Target: bacterial small ribosomal subunit protein bS16.

Target sequence: MVIVRLARGGSKKRPFFNIHVCDSRTRRDGRFIERLGYYNPVAAGQATRLVVDLERLAFWQSNGAQLSDTVARLVKEFKAQPAAEAPAAE

Starting nanobody (numbered sequentially, not by an antibody scheme): QVQLVESGGGLVQAGGSLRLSCAVSGRTFGGKPRGWFRQAPGKEREFVATINSNGSETLYADSVKGRFTISRDTAKNMVFLQMNSLKIEDTALYYCAVDSVSNDYIDPNDGAYDYWGQGTQVTVSS

This is the structural model for those sequences.
Amino acid sequence: MVIVRLARGGSKKRPFFNIHVCDSRTRRDGRFIERLGYYNPVAAGQATRLVVDLERLAFWQSNGAQLSDTVARLVKEFKAQPAAEAPAAE
Amino acid sequence: QVQLVESGGGLVQAGGSLRLSCAVSGRTFGGKPRGWFRQAPGKEREFVATINSNGSETLYADSVKGRFTISRDTAKNMVFLQMNSLKIEDTALYYCAVDSVSNDYIDPNDGAYDYWGQGTQVTVSS
């Protein structure tokens, strides 16, 4: 089963999370198929708090991927943000 | 396979200049953000500069503002770092990085970048 979930990223000193497409049956090493974004709950200054690649997310959802509850909430939060760096209408 | 290859490092006198290059192969990444980071021995990796898709937005660490310039050549899938007025404190291994998921955002946090080169050494002598 393909799921989209948070995985701990980078430094152990600060929380930082990647949004990963994973196979839920592969619990041994926490491998992921694709990175869809990131979530930095302590972002400050110029750092970005939340990024989601909505096009790739839609692709995986159309192929049956399930979102964890936390990822679903973050995706809703991302979609509700008013122009966080003016998304281009091109 | 995606590869980022930095070049242009070397030994330079304080006050001198170097130009670093980073070639990206295996995937174009289009306009995804590019960044330069550096790590001196015994220190954590630190942010140097980042640039967005068309070069319209850049961000620099305070320690390099006015001395370093990031630029890119999208047609050649390359990113550059012009380093002027080099100081001994700039001695480090310099890494090129790509953020594969952001569009127009630029981010000083190295956690945002998921593809990295092996680094090129810059050594500034007195």

Every structure and binding outcome described here is computed, not measured.

## Mutant 1: positions 59 and 101

The swaps are L59→D/V101→W. In the binder's CDR2, L59 rests against target Q46, while V101 in CDR3 lies on the target strand R35, L36, G37 and Y38. The predicted outcome is a large loss of binding, so the starting design remains the incumbent. The mutant cannot be placed reliably. Tryptophan may be too bulky for the strand, or aspartate a poor substitute for leucine's nonpolar surface.

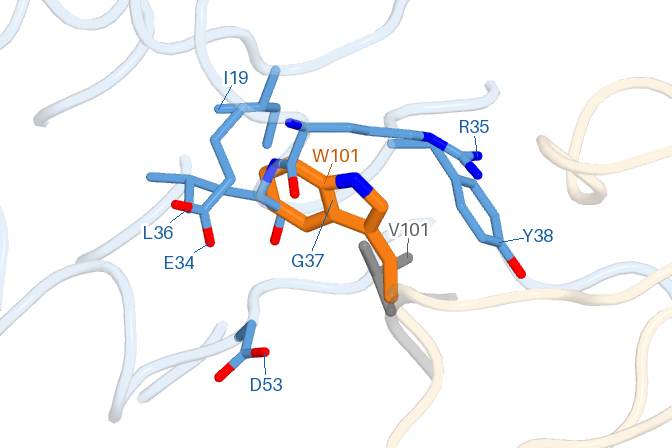
V101→W overlaid on the earlier pose by target R35 to Y38, with the old side chain gray, the new one orange and target residues blue. The close-ups each come from a single predicted structure, whose polar contacts are dashed; the text follows the consensus of the predictions, so the two can differ.

## Mutant 2: positions 104, 107 and 109

Next is D104→M/D107→N/N109→S. Binder D107 hydrogen-bonds to target Y38 and the T48 backbone and touches A47. Binder N109 meets target F16, and D104 has no regular partner. The combination appears detrimental to predicted binding and is dropped. No dependable pose emerges. Asparagine may accept those hydrogen bonds less well than aspartate, but the swaps cannot be separated.

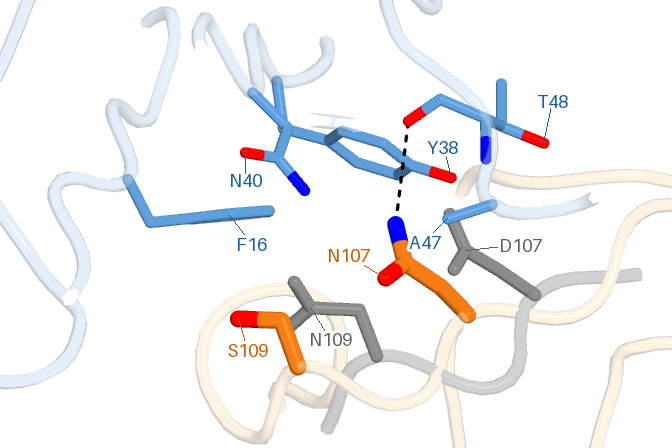
D107→N/N109→S with target F16, Y38, N40, A47 and T48.

## Mutant 3: positions 101 and 102

V101→K/S102→T changes the valine on the target strand and a serine that grazes target Y38 and V51. I'd call it a heavy loser for predicted binding. Its placement is uncertain, plausibly because a long, charged lysine suits the strand poorly, especially near the target's positive R35.

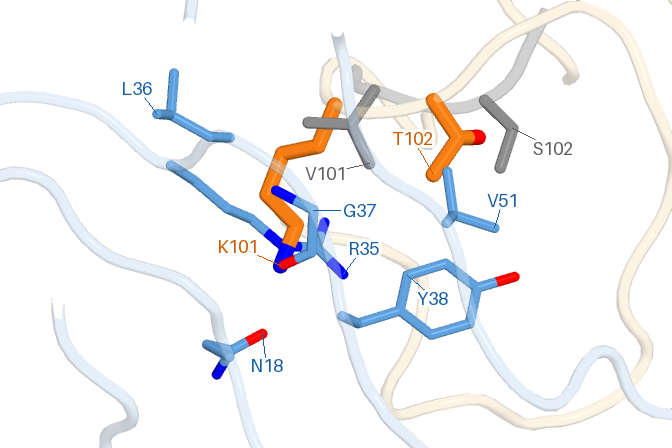
V101→K/S102→T overlaid on the earlier pose, with target R35 to Y38 and V51.

## Mutant 4: position 109

N109→D puts a charge on the binder residue lying against target F16. For this variant, modelled binding probably improves, and it becomes the incumbent. D109 keeps the contact with target F16 and adds a salt bridge to R14 and a hydrogen bond to N40. The side chain's shape hardly changes, so the gain likely comes from setting a carboxylate beside arginine.

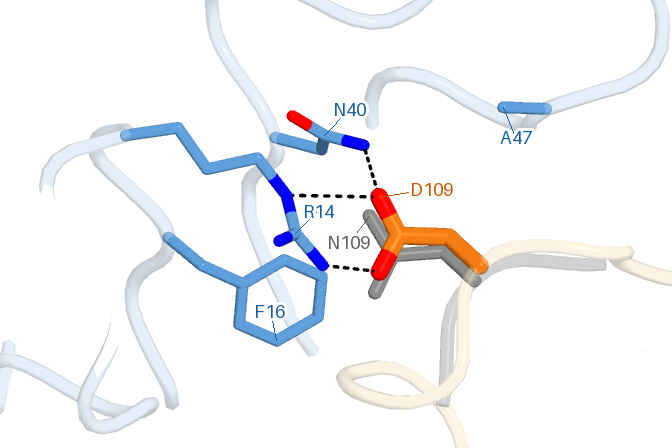
N109→D with target R14, F16, N40 and A47.

## Mutant 5: positions 53 and 111

In S53→W/G111→L, the CDR2 serine has no lasting target contact and the glycine skims target F16, N18 and R35. When you put both swaps into the binder, predicted affinity falls sharply. With no trustworthy pose, it is unclear whether either larger side chain, or the pairing, is responsible.

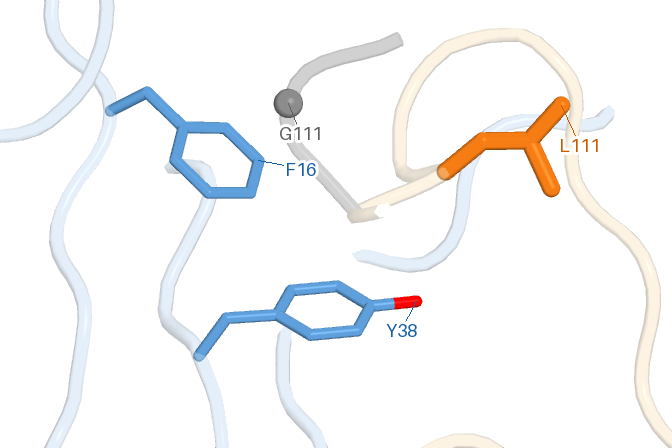
G111→L overlaid on the earlier pose, with target F16 and Y38.

## Mutant 6: positions 111 and 112

G111→L/A112→V pairs the same leucine with a swap next door. Binder A112 sits against target Y38, and its backbone hydrogen-bonds to target R35. The computed outcome is a large loss of binding, with no well-defined complex. Branched valine might disturb that close backbone approach, although it is not tested alone.

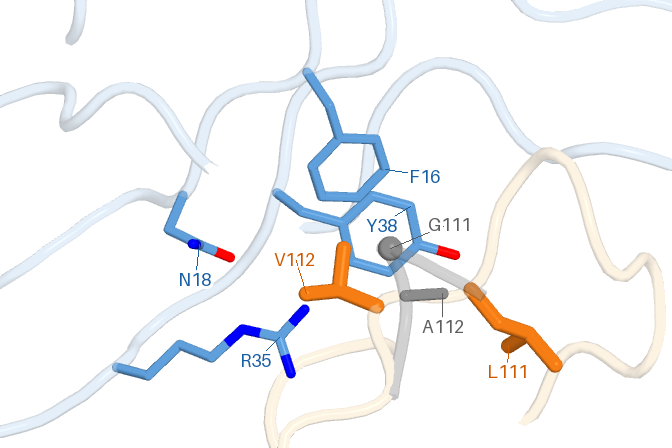
G111→L/A112→V overlaid on the earlier pose, with target F16, N18, R35 and Y38.

## Mutant 7: position 114

D114→T replaces an aspartate that lies against target R35 and forms a salt bridge with it. The swap appears highly detrimental to predicted binding. The mutant has no reliable pose, but threonine cannot supply the negative charge, which suggests that this salt bridge is an anchor.

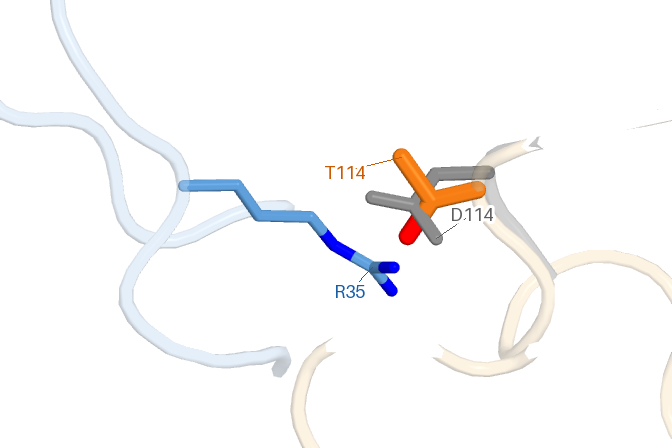
D114→T overlaid on the earlier pose, with target R35.

## Mutant 8: positions 57, 104 and 109

E57→I/D104→I/D109→N removes three binder acids. E57 and D104 have no consistent partners, whereas D109 engages target R14, F16 and N40. I'd call this a big loser for modelled binding. The complex is unresolved. Giving up the salt bridge to target R14 probably contributes, and the two isoleucines may add to the cost.

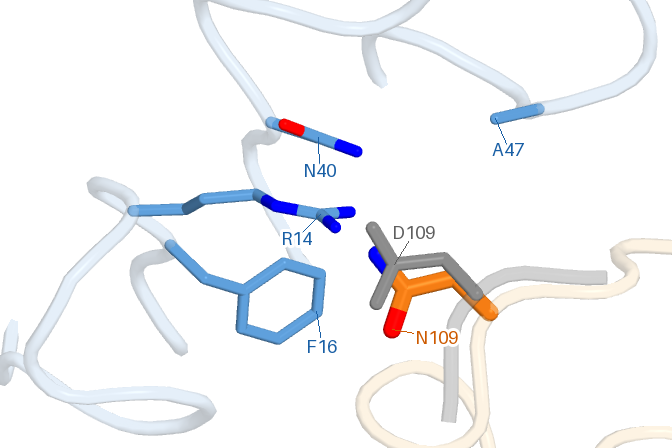
D109→N with target R14, F16, N40 and A47.

## Mutant 9: positions 54 and 103

N54→G/N103→T changes two binder asparagines, neither in sustained contact with the target. For this variant, predicted binding probably persists unchanged, and the incumbent stays. The new residues find no partners either, which likely explains the tolerance.

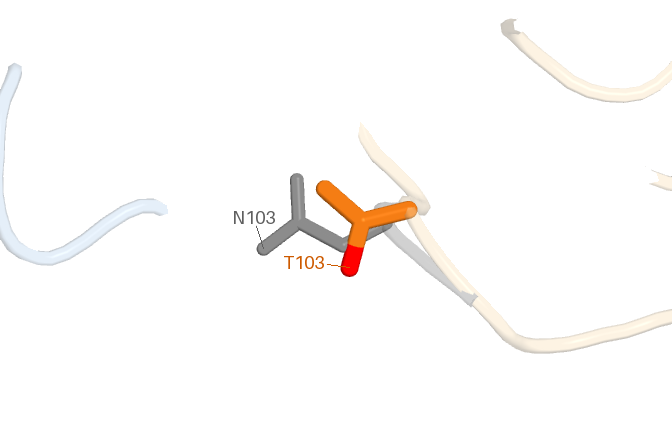
N103→T, with no target residue near enough to draw.

## Mutant 10: position 110

D110→E lengthens a binder acid that forms a salt bridge with target R14. When you put it into the binder, predicted affinity holds, and the swap is not kept. E110 has no stable contact, so that bridge seems dispensable, perhaps because binder D109 already pairs with the same arginine.

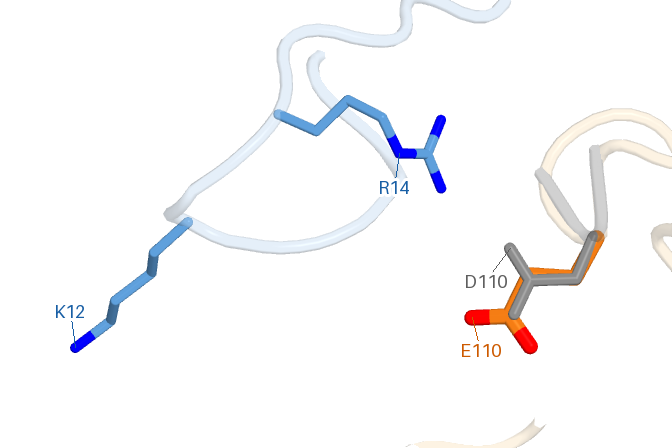
D110→E with target K12 and R14.

## Mutant 11: positions 102 and 112

S102→R/A112→V enlarges the serine that brushes target Y38 and V51 and the alanine that meets target R35 and Y38. The predicted outcome is a large loss of binding. No convincing pose is found. Crowding around target Y38 is a reasonable guess, and either swap could cause it.

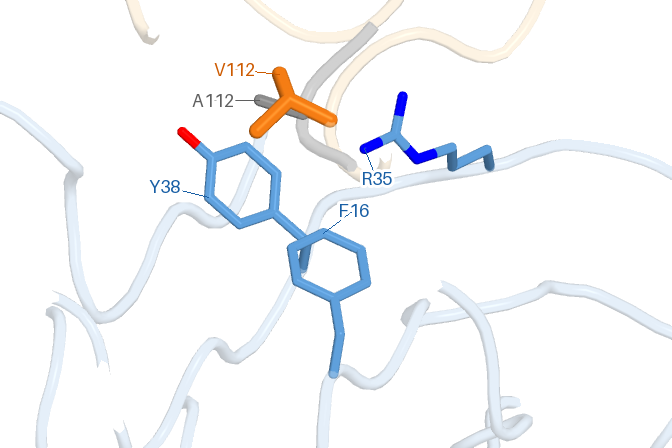
A112→V with target F16, R35 and Y38.

## Mutant 12: position 59

L59→A trims the leucine resting on target Q46. It appears detrimental to computed binding and is discarded. Alanine only just reaches Q46, and although binder Y105 now settles against target V51, that apparently does not compensate. Leucine's reach seems to matter.

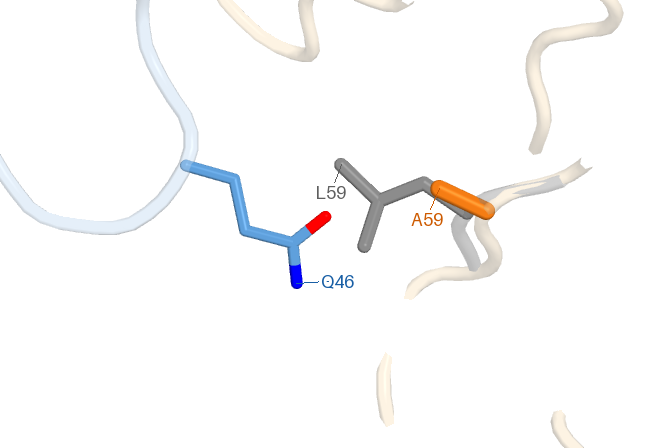
L59→A with target Q46.

## Mutant 13: positions 101 and 110

V101→L/D110→S alters the valine on target R35 to Y38 and an acid paired with target R14. I'd call it a severe loser for predicted binding. The mutant's position is uncertain. Since mutant 10 loses the bridge from position 110 harmlessly, suspicion falls on leucine: the strand may need valine's shape as well as its hydrophobicity.

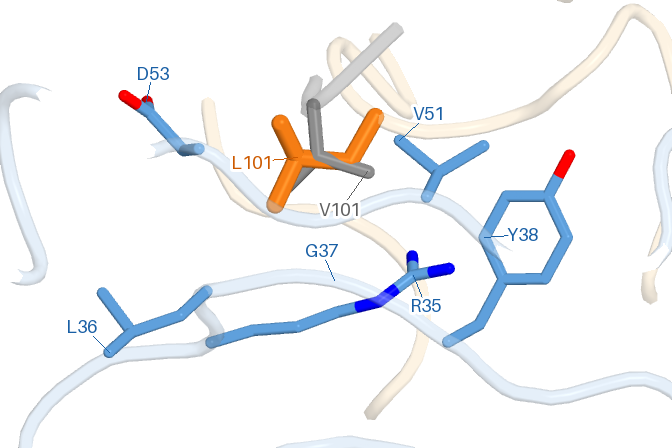
V101→L with target R35 to Y38, V51 and D53.

## Mutant 14: positions 105 and 112

Y105→W/A112→V changes a tyrosine in glancing contact with target T48 and the alanine against target R35 and Y38. For this variant, modelled binding probably deteriorates greatly, and no clear pose remains. Every mutant carrying A112→V has fared badly, which implicates valine without isolating it.

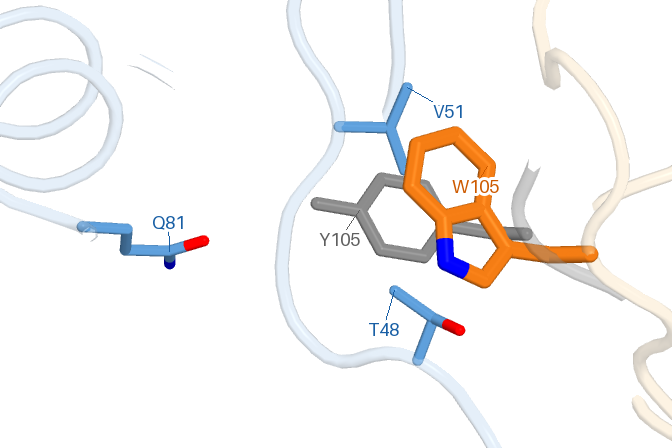
Y105→W with target T48, V51 and Q81.

## Mutant 15: positions 99, 105 and 110

The swaps are D99→N/Y105→L/D110→Y. Binder D99 lightly touches target R35 and Y38, binder Y105 grazes target T48, and D110 pairs with target R14. When you put all three into the binder, predicted affinity rises, giving a new incumbent that retains D109.

N99 and L105 make only marginal contacts. Y110 trades the salt bridge for contact with target G10, and the binder's G111 backbone gains a hydrogen bond to target R35. The loop may be seated better overall, but no single swap can take the credit.

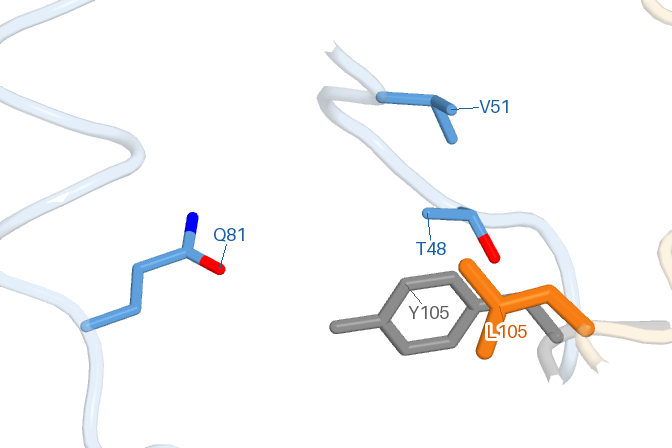
Y105→L with target T48, V51 and Q81.

## Mutant 16: positions 108 to 110

P108→I/D109→E/Y110→S replaces the proline against target Q46 and A47, the aspartate at target R14, F16 and N40, and the tyrosine on target G10. The predicted outcome is no real change in binding, so the incumbent stays. I108 keeps proline's contacts, E109 keeps only the salt bridge, and S110 has no regular partner. The contacts do not explain why these losses cost so little, though charge may be what counts most at 109.

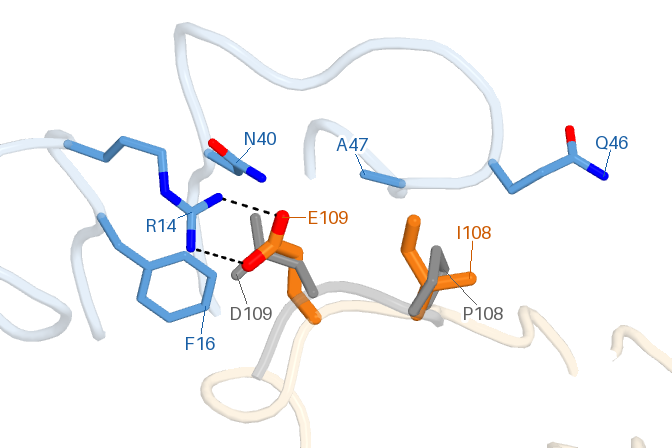
P108→I/D109→E with target R14, F16, N40, Q46 and A47.

## Mutant 17: positions 110 and 111

Y110→E/G111→L changes the tyrosine on target G10 and the glycine whose backbone bonds to target R35. I'd call it a winner for predicted binding, and both swaps join the incumbent. E110 makes no lasting contact, while L111 nestles against target G10, R14 and F16.

Leucine plausibly suits the phenylalanine ring and the arginine's aliphatic stem. Yet it also features in the large losses of mutants 5 and 6. Either the accompanying swaps do the damage there, or leucine needs the altered loop it has here.

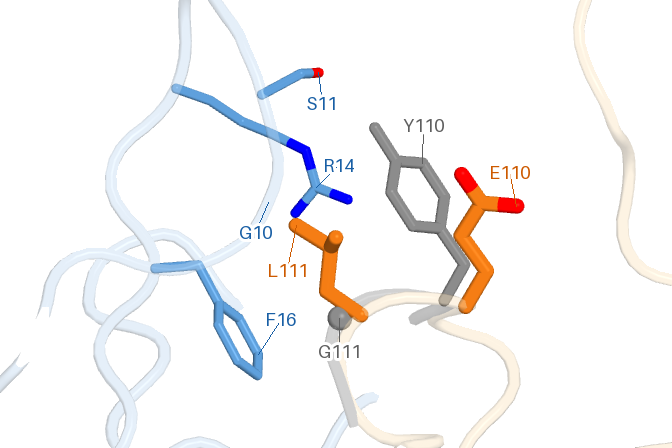
Y110→E/G111→L with target G10, S11, R14 and F16.

## Mutant 18: positions 59 and 107

L59→F/D107→T replaces the leucine on target Q46 and the aspartate that lies against target A47 and T48, hydrogen-bonding to Y38 and the T48 backbone. For this variant, computed binding probably deteriorates sharply. F59 still meets target Q46, but T107 loses the hydrogen bonds and merely skims the surface, and binder L111 loses its contact with target R14. The missing carboxylate is the likelier cause, though phenylalanine may contribute.

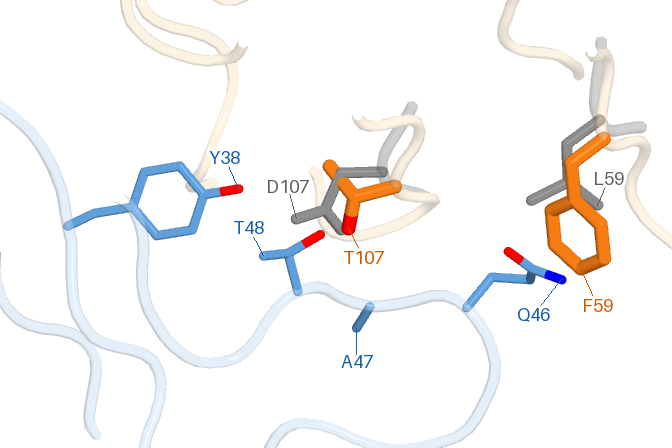
L59→F/D107→T with target Y38, Q46, A47 and T48.

## Mutant 19: position 104

D104→S removes a binder acid with no persistent target contact. When you put it into the binder, predicted affinity falls, and the incumbent stays. Serine has no partner either, so contacts do not explain the loss. Aspartate may shape CDR3 or attract the target's basic residues from a distance.

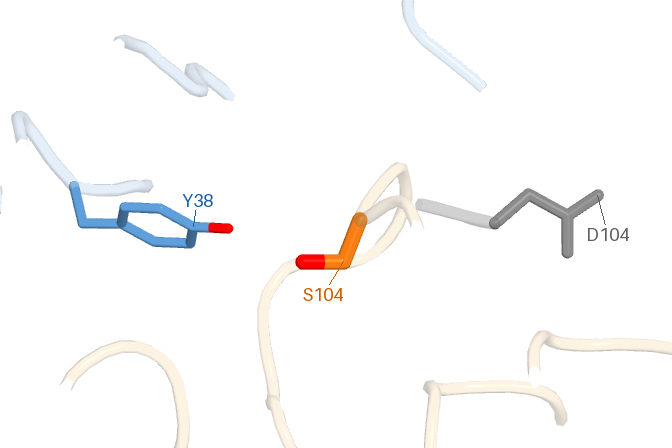
D104→S with target Y38, the old binder overlaid on the new pose.

## Overall best design

Mutant 17 is the best design, with predicted binding far better than the start. Its net swaps are D99→N/Y105→L/N109→D/D110→E/G111→L, all in CDR3. Its interface is modelled with confidence and includes a hydrogen bond from binder N99 to target Y38.

Final sequence: QVQLVESGGGLVQAGGSLRLSCAVSGRTFGGKPRGWFRQAPGKEREFVATINSNGSETLYADSVKGRFTISRDTAKNMVFLQMNSLKIEDTALYYCAVNSVSNDLIDPDELAYDYWGQGTQVTVSS

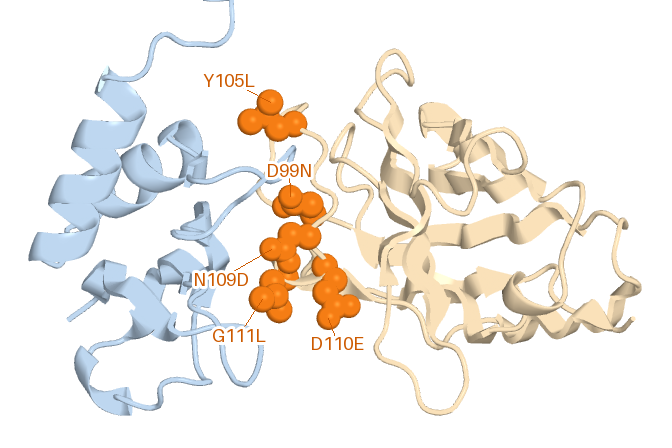
The whole final complex, with the target pale blue, the binder pale orange and side chains that differ from the start as orange spheres.

## What bS16 wants from a binder

The predictions favor well-placed acids. Single swaps support aspartate at binder 109, facing target R14 and N40, and at 114, facing target R35. Combined swaps point to binder D107 as the partner for target Y38 and the T48 backbone. Binder D104 is also preferred, for unclear reasons.

Among nonpolar residues, they favor compact V101 and A112 against the target's R35 to Y38 strand, and L59 reaching target Q46. In the final loop, they also favor L111 against target G10, R14 and F16. Binder positions 54, 103, 108 and 110 appear more tolerant.

The predictions argue against neutralizing binder 104, 107, 109 or 114 and against shortening L59. Enlarging V101 or A112 also looks best avoided, although that evidence comes entirely from mutants with more than one swap.